Substitutions in a minibinder against a tail fibers protein

Our starting design was a helical minibinder of 81 residues, which sat with its first two helices against a tail fibers protein, mainly over a short helix and the loops beside it. Every structure and binding outcome here came from computation, and none was measured.

The target: MSDVKTKKGTSIQNDGLFATKPIITLNLSSPTKEIRLLHVESQKYIRLIGTYTTDEIKIDMATGKITQNGRNILGDLDMVNSRYFELLPGKNTLQCDNATITTDFREVYL

The starting binder: MERLPPFLSRELSERIVEYLGTLAEAYLEDPKFTEKQFRKAVRNFIKAKPELSKKQKKEVRREFRKEFRKLIREAKRRRRQ

Predicted complex (target, then binder):
């Protein structure tokens, strides 16, 4: 049994019983050459190195796909230091400078 | 083989294989652009590990390419099912 949720912002409550792999959408507010999306509770982050303007970046934690305005940018990933992450049961805190964060995830119950 | 190449940790090698698998799926949809992404990924990996010798850098390039090609073949096989 599960529900699909969309949440904007940096504080994401997962009321399910299990960790879940979200899709995170970043909308950049100004140009940058580095994107760092941190999950505070696990200290895991996704780091992207490139040239970004006012772009939409989507990160699918389940498949590992990363897109910029719909186009694959997986080559931008710092695969040495990046870790895909899950939303843990309870409070999850996301940090990404220079972006608004929208999180789509499934809450899984018994 | 069990790792890619043997001087990389098992943990890192497993993450690389997962990463290359995701690239392999993208390759089936856009081969030319994904090839560009693969080359960028290898370049960035080598830059991130400056302690690698010249020989080790060659091995990274060769072994990542080999694994990427293997994963592309596996992805093609899955799509035929």

On the binder's first helix, Y19, T22 and L23 gathered around target L74. On its second, Q37 lay against target I73 and G75, while F45 and A48 covered the hydrophobic patch at target M79 and V80. Salt bridges joined binder E11, D30 and K40 to target R83, R71 and D76, respectively. Each variant was made from the current lead, initially this design, and only improvements were carried forward.

1. We began with S to D at position 13, a first-helix site without steady target contact. Predicted affinity was lower than for the current lead. The aspartate made no steady contact either, so the contacts left the loss unexplained.

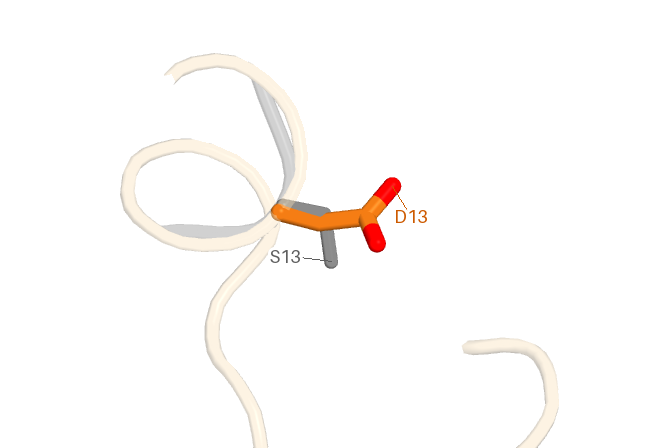
S to D at position 13, old side chain gray and new orange; target residues, blue in these close-ups, are too distant to appear here. The close-ups each come from a single predicted structure, whose polar contacts are dashed; some don't hold up in repeat predictions, and the text doesn't count them.

2. Next came K to T at position 40, where the lysine rested against target G75 and D76 and paired with the latter's charge. Carrying threonine, the binder was expected to attach less firmly. T40 only grazed G75, and losing the salt bridge probably explained the decline.

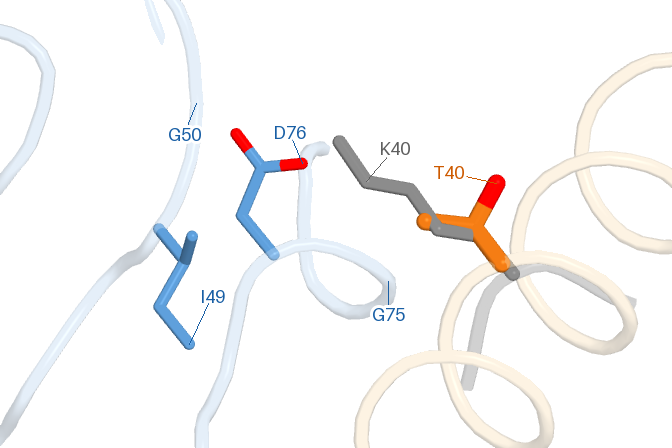
K to T at position 40, with target I49, G50, G75 and D76.

3. Here we examined F to S at position 45, whose ring lay on target M79 and V80. Modelled binding was essentially unaffected. Serine scarcely reached either residue, but binder L12 now met V80, perhaps compensating for the ring.

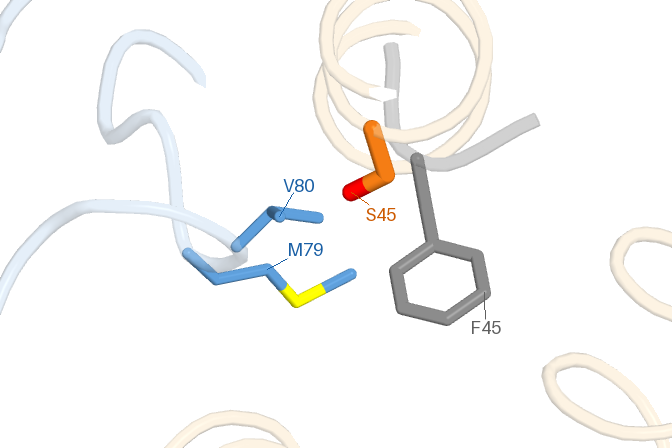
F to S at position 45, beside target M79 and V80.

4. The substitution E to A at position 11 replaced the salt-bridge partner of target R83. Computed affinity fell below the current lead's. Alanine held no steady contact, suggesting that the charge pair mattered. Binder Q37 gained a hydrogen bond to the target's L74 backbone, but binder R15 lost its bond to M79, and D30 its bridge to R71.

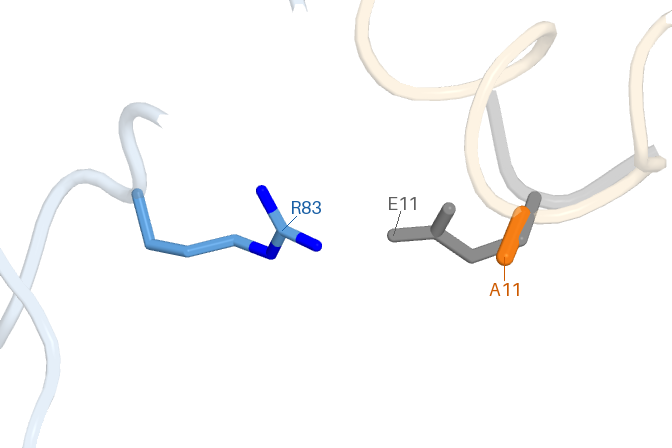
E to A at position 11, with target R83.

5. With T to S at position 22, we changed a residue that touched target L74 and hydrogen-bonded to the backbone of target T63. The binder was predicted to attach about as firmly. Serine only brushed both, and binder K40 slipped off target G75. A new hydrogen bond from binder Q37 to the target's N72 backbone may have offset this.

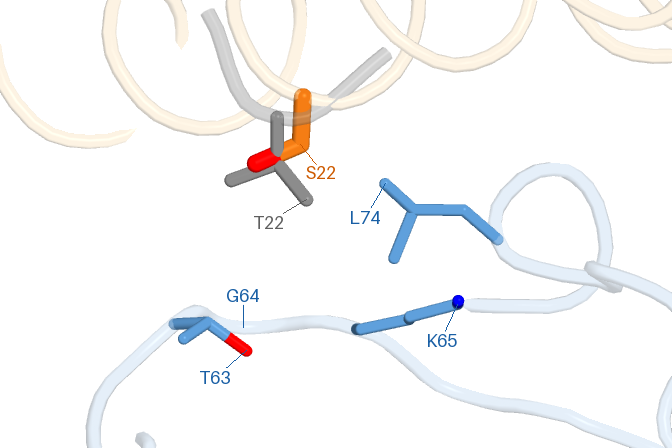
T to S at position 22, among target T63, G64, K65 and L74.

6. We then examined D to Y at position 30, the loop residue paired with target R71. Predicted binding was greatly diminished. Tyrosine found no steady partner, presumably because a bulky, neutral ring could not replace a carboxylate facing arginine.

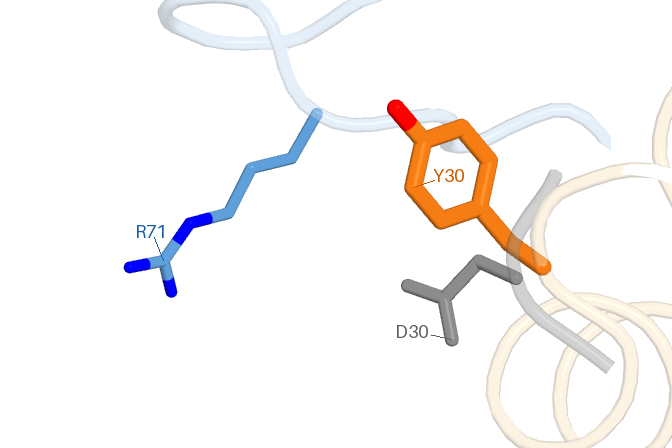
D to Y at position 30, with target R71.

7. The variant E to W at position 11 revisited the glutamate bridging to target R83. Its modelled affinity was lower than the current lead's. Tryptophan made no lasting contact, although binder Q37 again bonded to the target's L74 backbone. Bulk apparently could not stand in for charge.

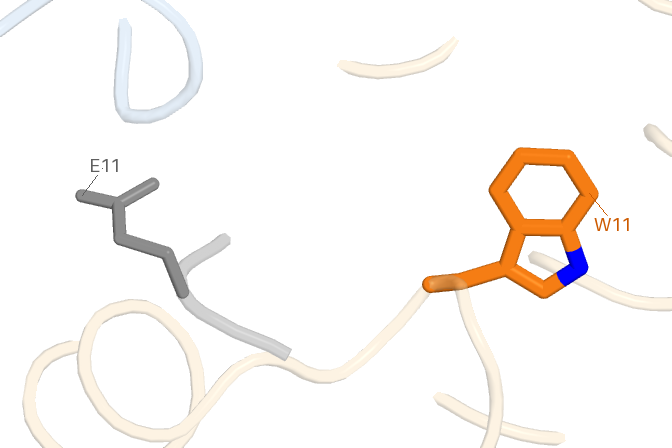
E to W at position 11, with the earlier binder superimposed on the new pose.

8. On the third helix we tried F to M at position 64, where the ring just skimmed target M79. The binder was expected to hold with similar firmness. The flexible methionine settled against M79, but that closer contact seemed to add little.

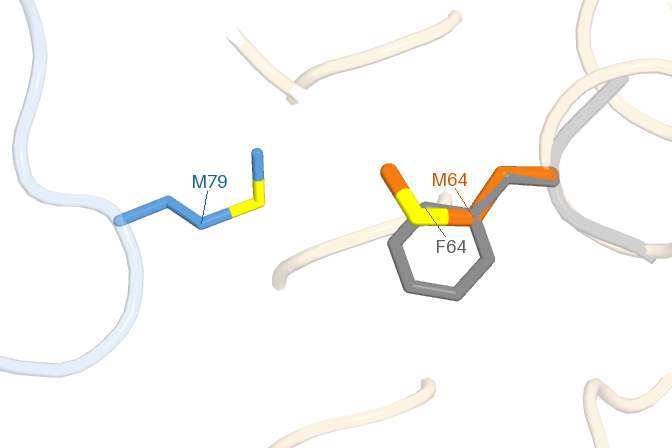
F to M at position 64, near target M79.

9. Here we examined K to R at position 40, again replacing the lysine on target G75 and D76. Computed binding was enhanced, and this variant became the current lead. Arginine kept the G75 contact and D76 salt bridge and added a hydrogen bond to the target's I49 backbone, while binder L12 met target M79. Its broad guanidinium group probably served both polar partners at once, which short, neutral threonine could not do.

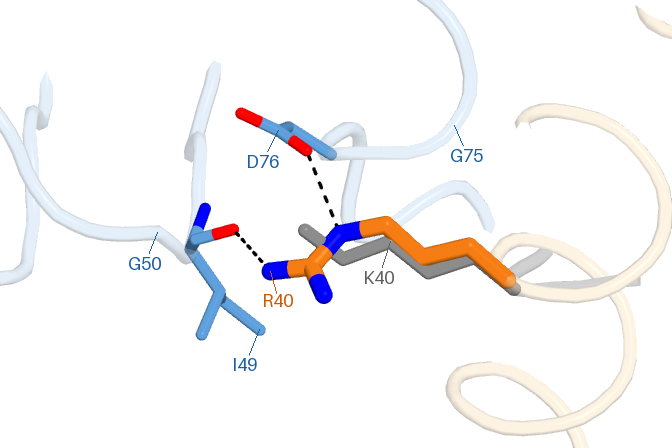
K to R at position 40, with target I49, G50, G75 and D76.

10. Next was E to L at position 11, opposite target R83, the glutamate's charge partner. Predicted affinity was far below the current lead's. Leucine made no steady contact. Binder F64 replaced L12 against target M79, and binder N44 lost a hydrogen bond to the target's G75 backbone. Three different neutral replacements now pointed to a need for the negative charge.

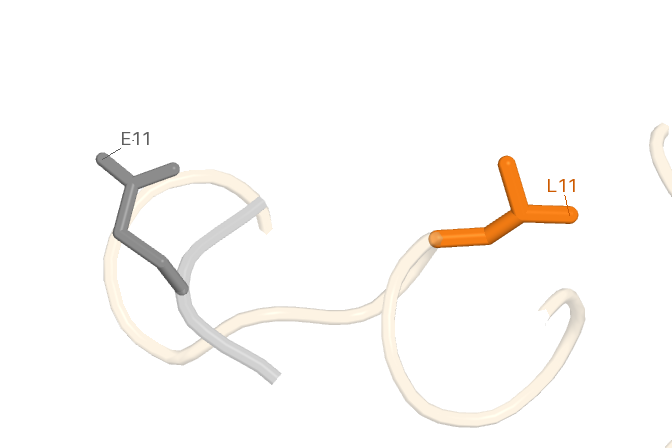
E to L at position 11, with the earlier binder overlaid on the new pose.

11. We made K to R at position 49, a loop lysine leaning on target V80. Carrying it, the binder was predicted to attach much less firmly. Arginine held no steady contact, and binder L12 left target M79. Since the charge was unchanged, the fit of lysine's slimmer chain may have been what mattered.

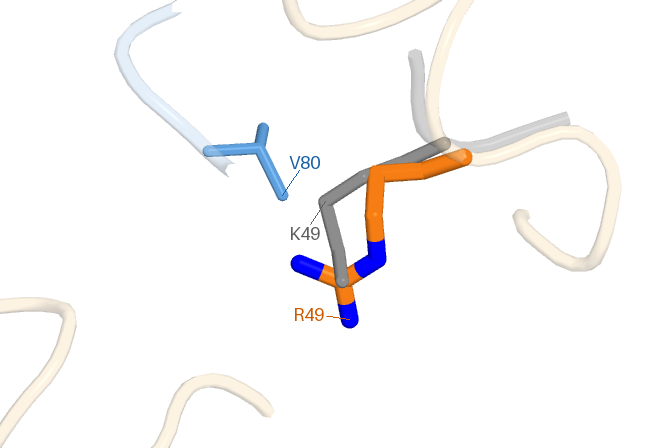
K to R at position 49, with target V80.

12. We turned to Y to L at position 19, where tyrosine touched target L74, L77 and M79 and hydrogen-bonded to the L74 backbone. Modelled binding was diminished. Leucine kept L77 and M79 but lost L74, and binder L12 came away from M79. This variant alone could not show whether those losses were responsible.

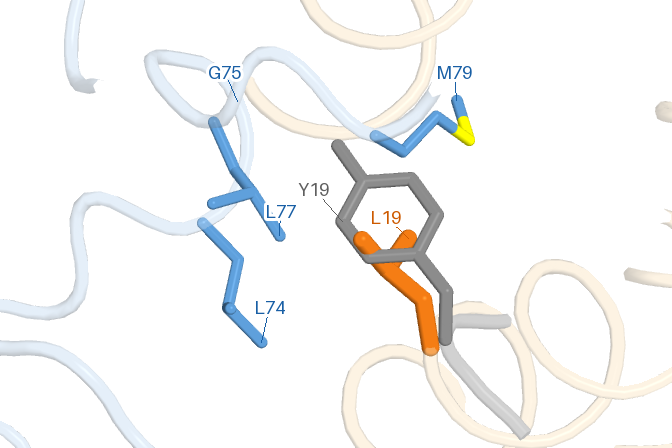
Y to L at position 19, among target L74, G75, L77 and M79.

13. The variant F to R at position 45 replaced the ring covering target M79 and V80. Computed affinity was much lower than the current lead's. No reliable pose emerged, leaving no contacts to interpret. Because serine had been tolerated, the likelier trouble was a long, charged side chain at a hydrophobic patch.

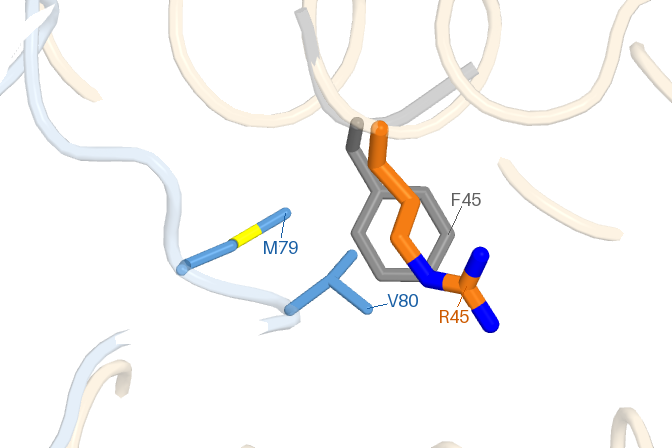
F to R at position 45, with target M79 and V80.

14. Then came R to Y at position 15. The arginine hydrogen-bonded to the target backbone at M79 and V80 and lay against R83 despite their like charges. The binder was expected to attach far less firmly. Tyrosine touched target M79, R83 and Y84 and bonded to the S82 backbone, while binder F64 replaced L12 on M79. However, the original backbone bonds and binder E11's salt bridge disappeared, probably outweighing those gains.

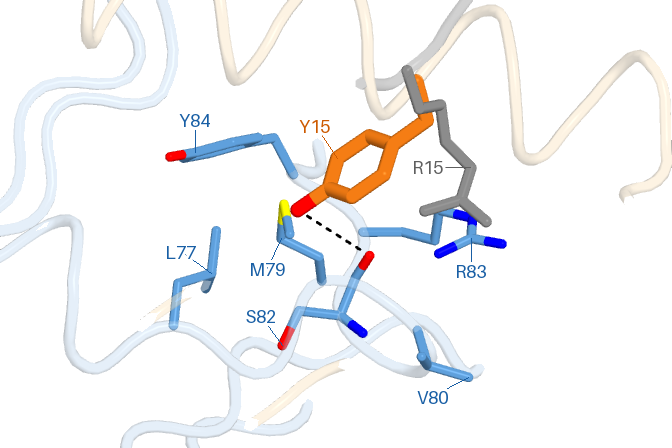
R to Y at position 15, with target M79, V80, S82, R83 and Y84.

15. Here we examined Y to T at position 19, returning to the tyrosine on target L74, L77 and M79. Predicted binding was enhanced, giving a new current lead that also carried R40. Threonine touched only M79, and binder L12 lost its contact there. Leucine had also given up L74, so the contacts did not explain their opposite outcomes; perhaps a small, polar residue let the helix seat better.

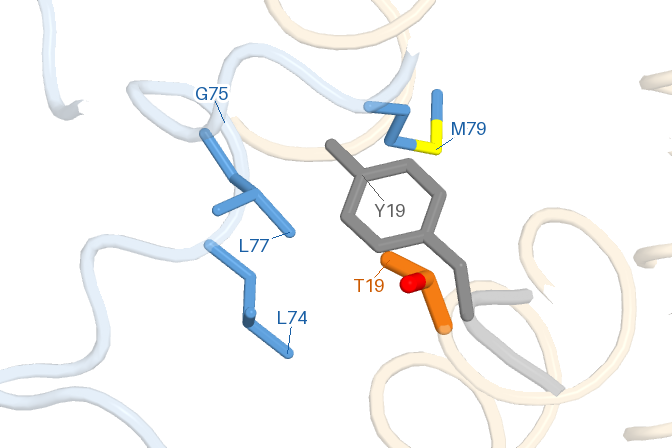
Y to T at position 19, among target L74, G75, L77 and M79.

16. The substitution A to L at position 48 changed a second-helix residue touching target V80. Modelled affinity was higher than the current lead's, so L48 was carried forward with R40 and T19. Leucine kept V80 and also reached target I49 and D78, probably filling space that alanine's methyl group had left open.

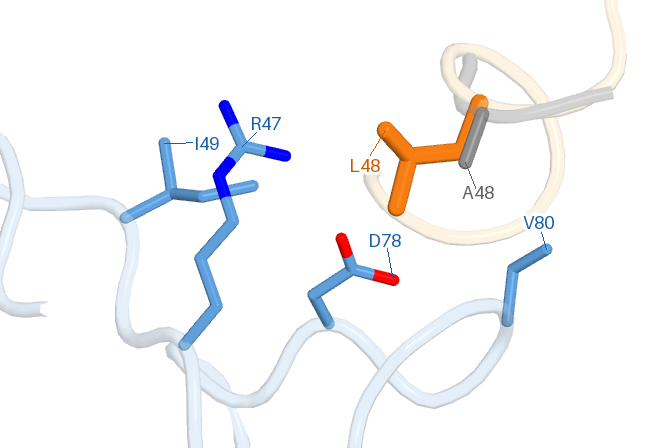
A to L at position 48, with target R47, I49, D78 and V80.

17. With T to Y at position 19, the threonine on target M79 reverted to the original residue. The binder was predicted to attach less firmly, and T19 stayed. Tyrosine recovered its old contacts, and binder T22 met target G64. But binder I16 left target M79, L48 left target I49, and Q37 lost its bond to the L74 backbone, suggesting that the ring disturbed the fit of other interface residues.

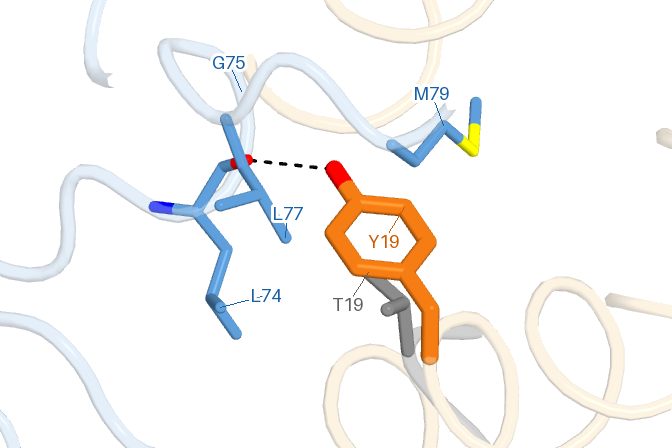
T to Y at position 19, among target L74, G75, L77 and M79.

The best design therefore combined K to R at position 40, Y to T at position 19 and A to L at position 48. Its predicted binding was far better than the starting design's, and its interface was modelled with confidence.

The final binder: MERLPPFLSRELSERIVETLGTLAEAYLEDPKFTEKQFRRAVRNFIKLKPELSKKQKKEVRREFRKEFRKLIREAKRRRRQ

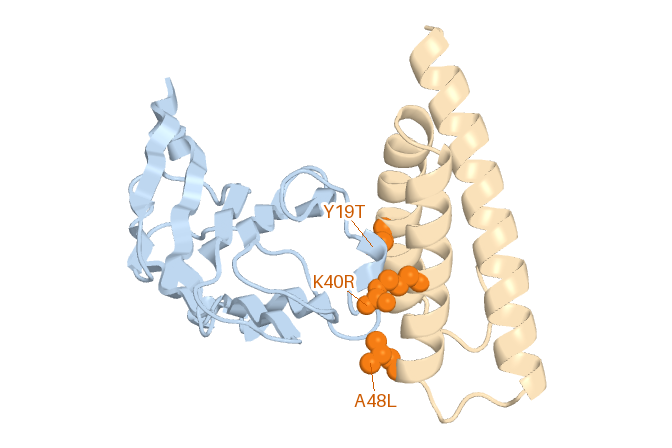
The final complex, target pale blue and binder pale orange, with side chains that differ from the start as orange spheres.

So what did this target want? Around its hydrophobic residues, the predictions favored leucine at binder position 48 reaching target I49 and V80, lysine at 49 against V80, and threonine at 19, beside I16, on target M79. For polar contacts, they favored glutamate at 11 facing target R83, arginine at 15 bonding to the target's loop backbone, and arginine at 40 linking target D76 with the I49 backbone. Aspartate at 30 was strongly preferred to tyrosine, although its salt bridge was not among the final contacts.

Serine at 22 or 45 and methionine at 64 were tolerated. The predictions argued against neutral residues at 11, aspartate at 13, tyrosine at 15, leucine or tyrosine at 19, threonine at 40, and arginine at 45 or 49. Overall, they favored side chains that preserved the contacts around them, even over ones that touched more of the target.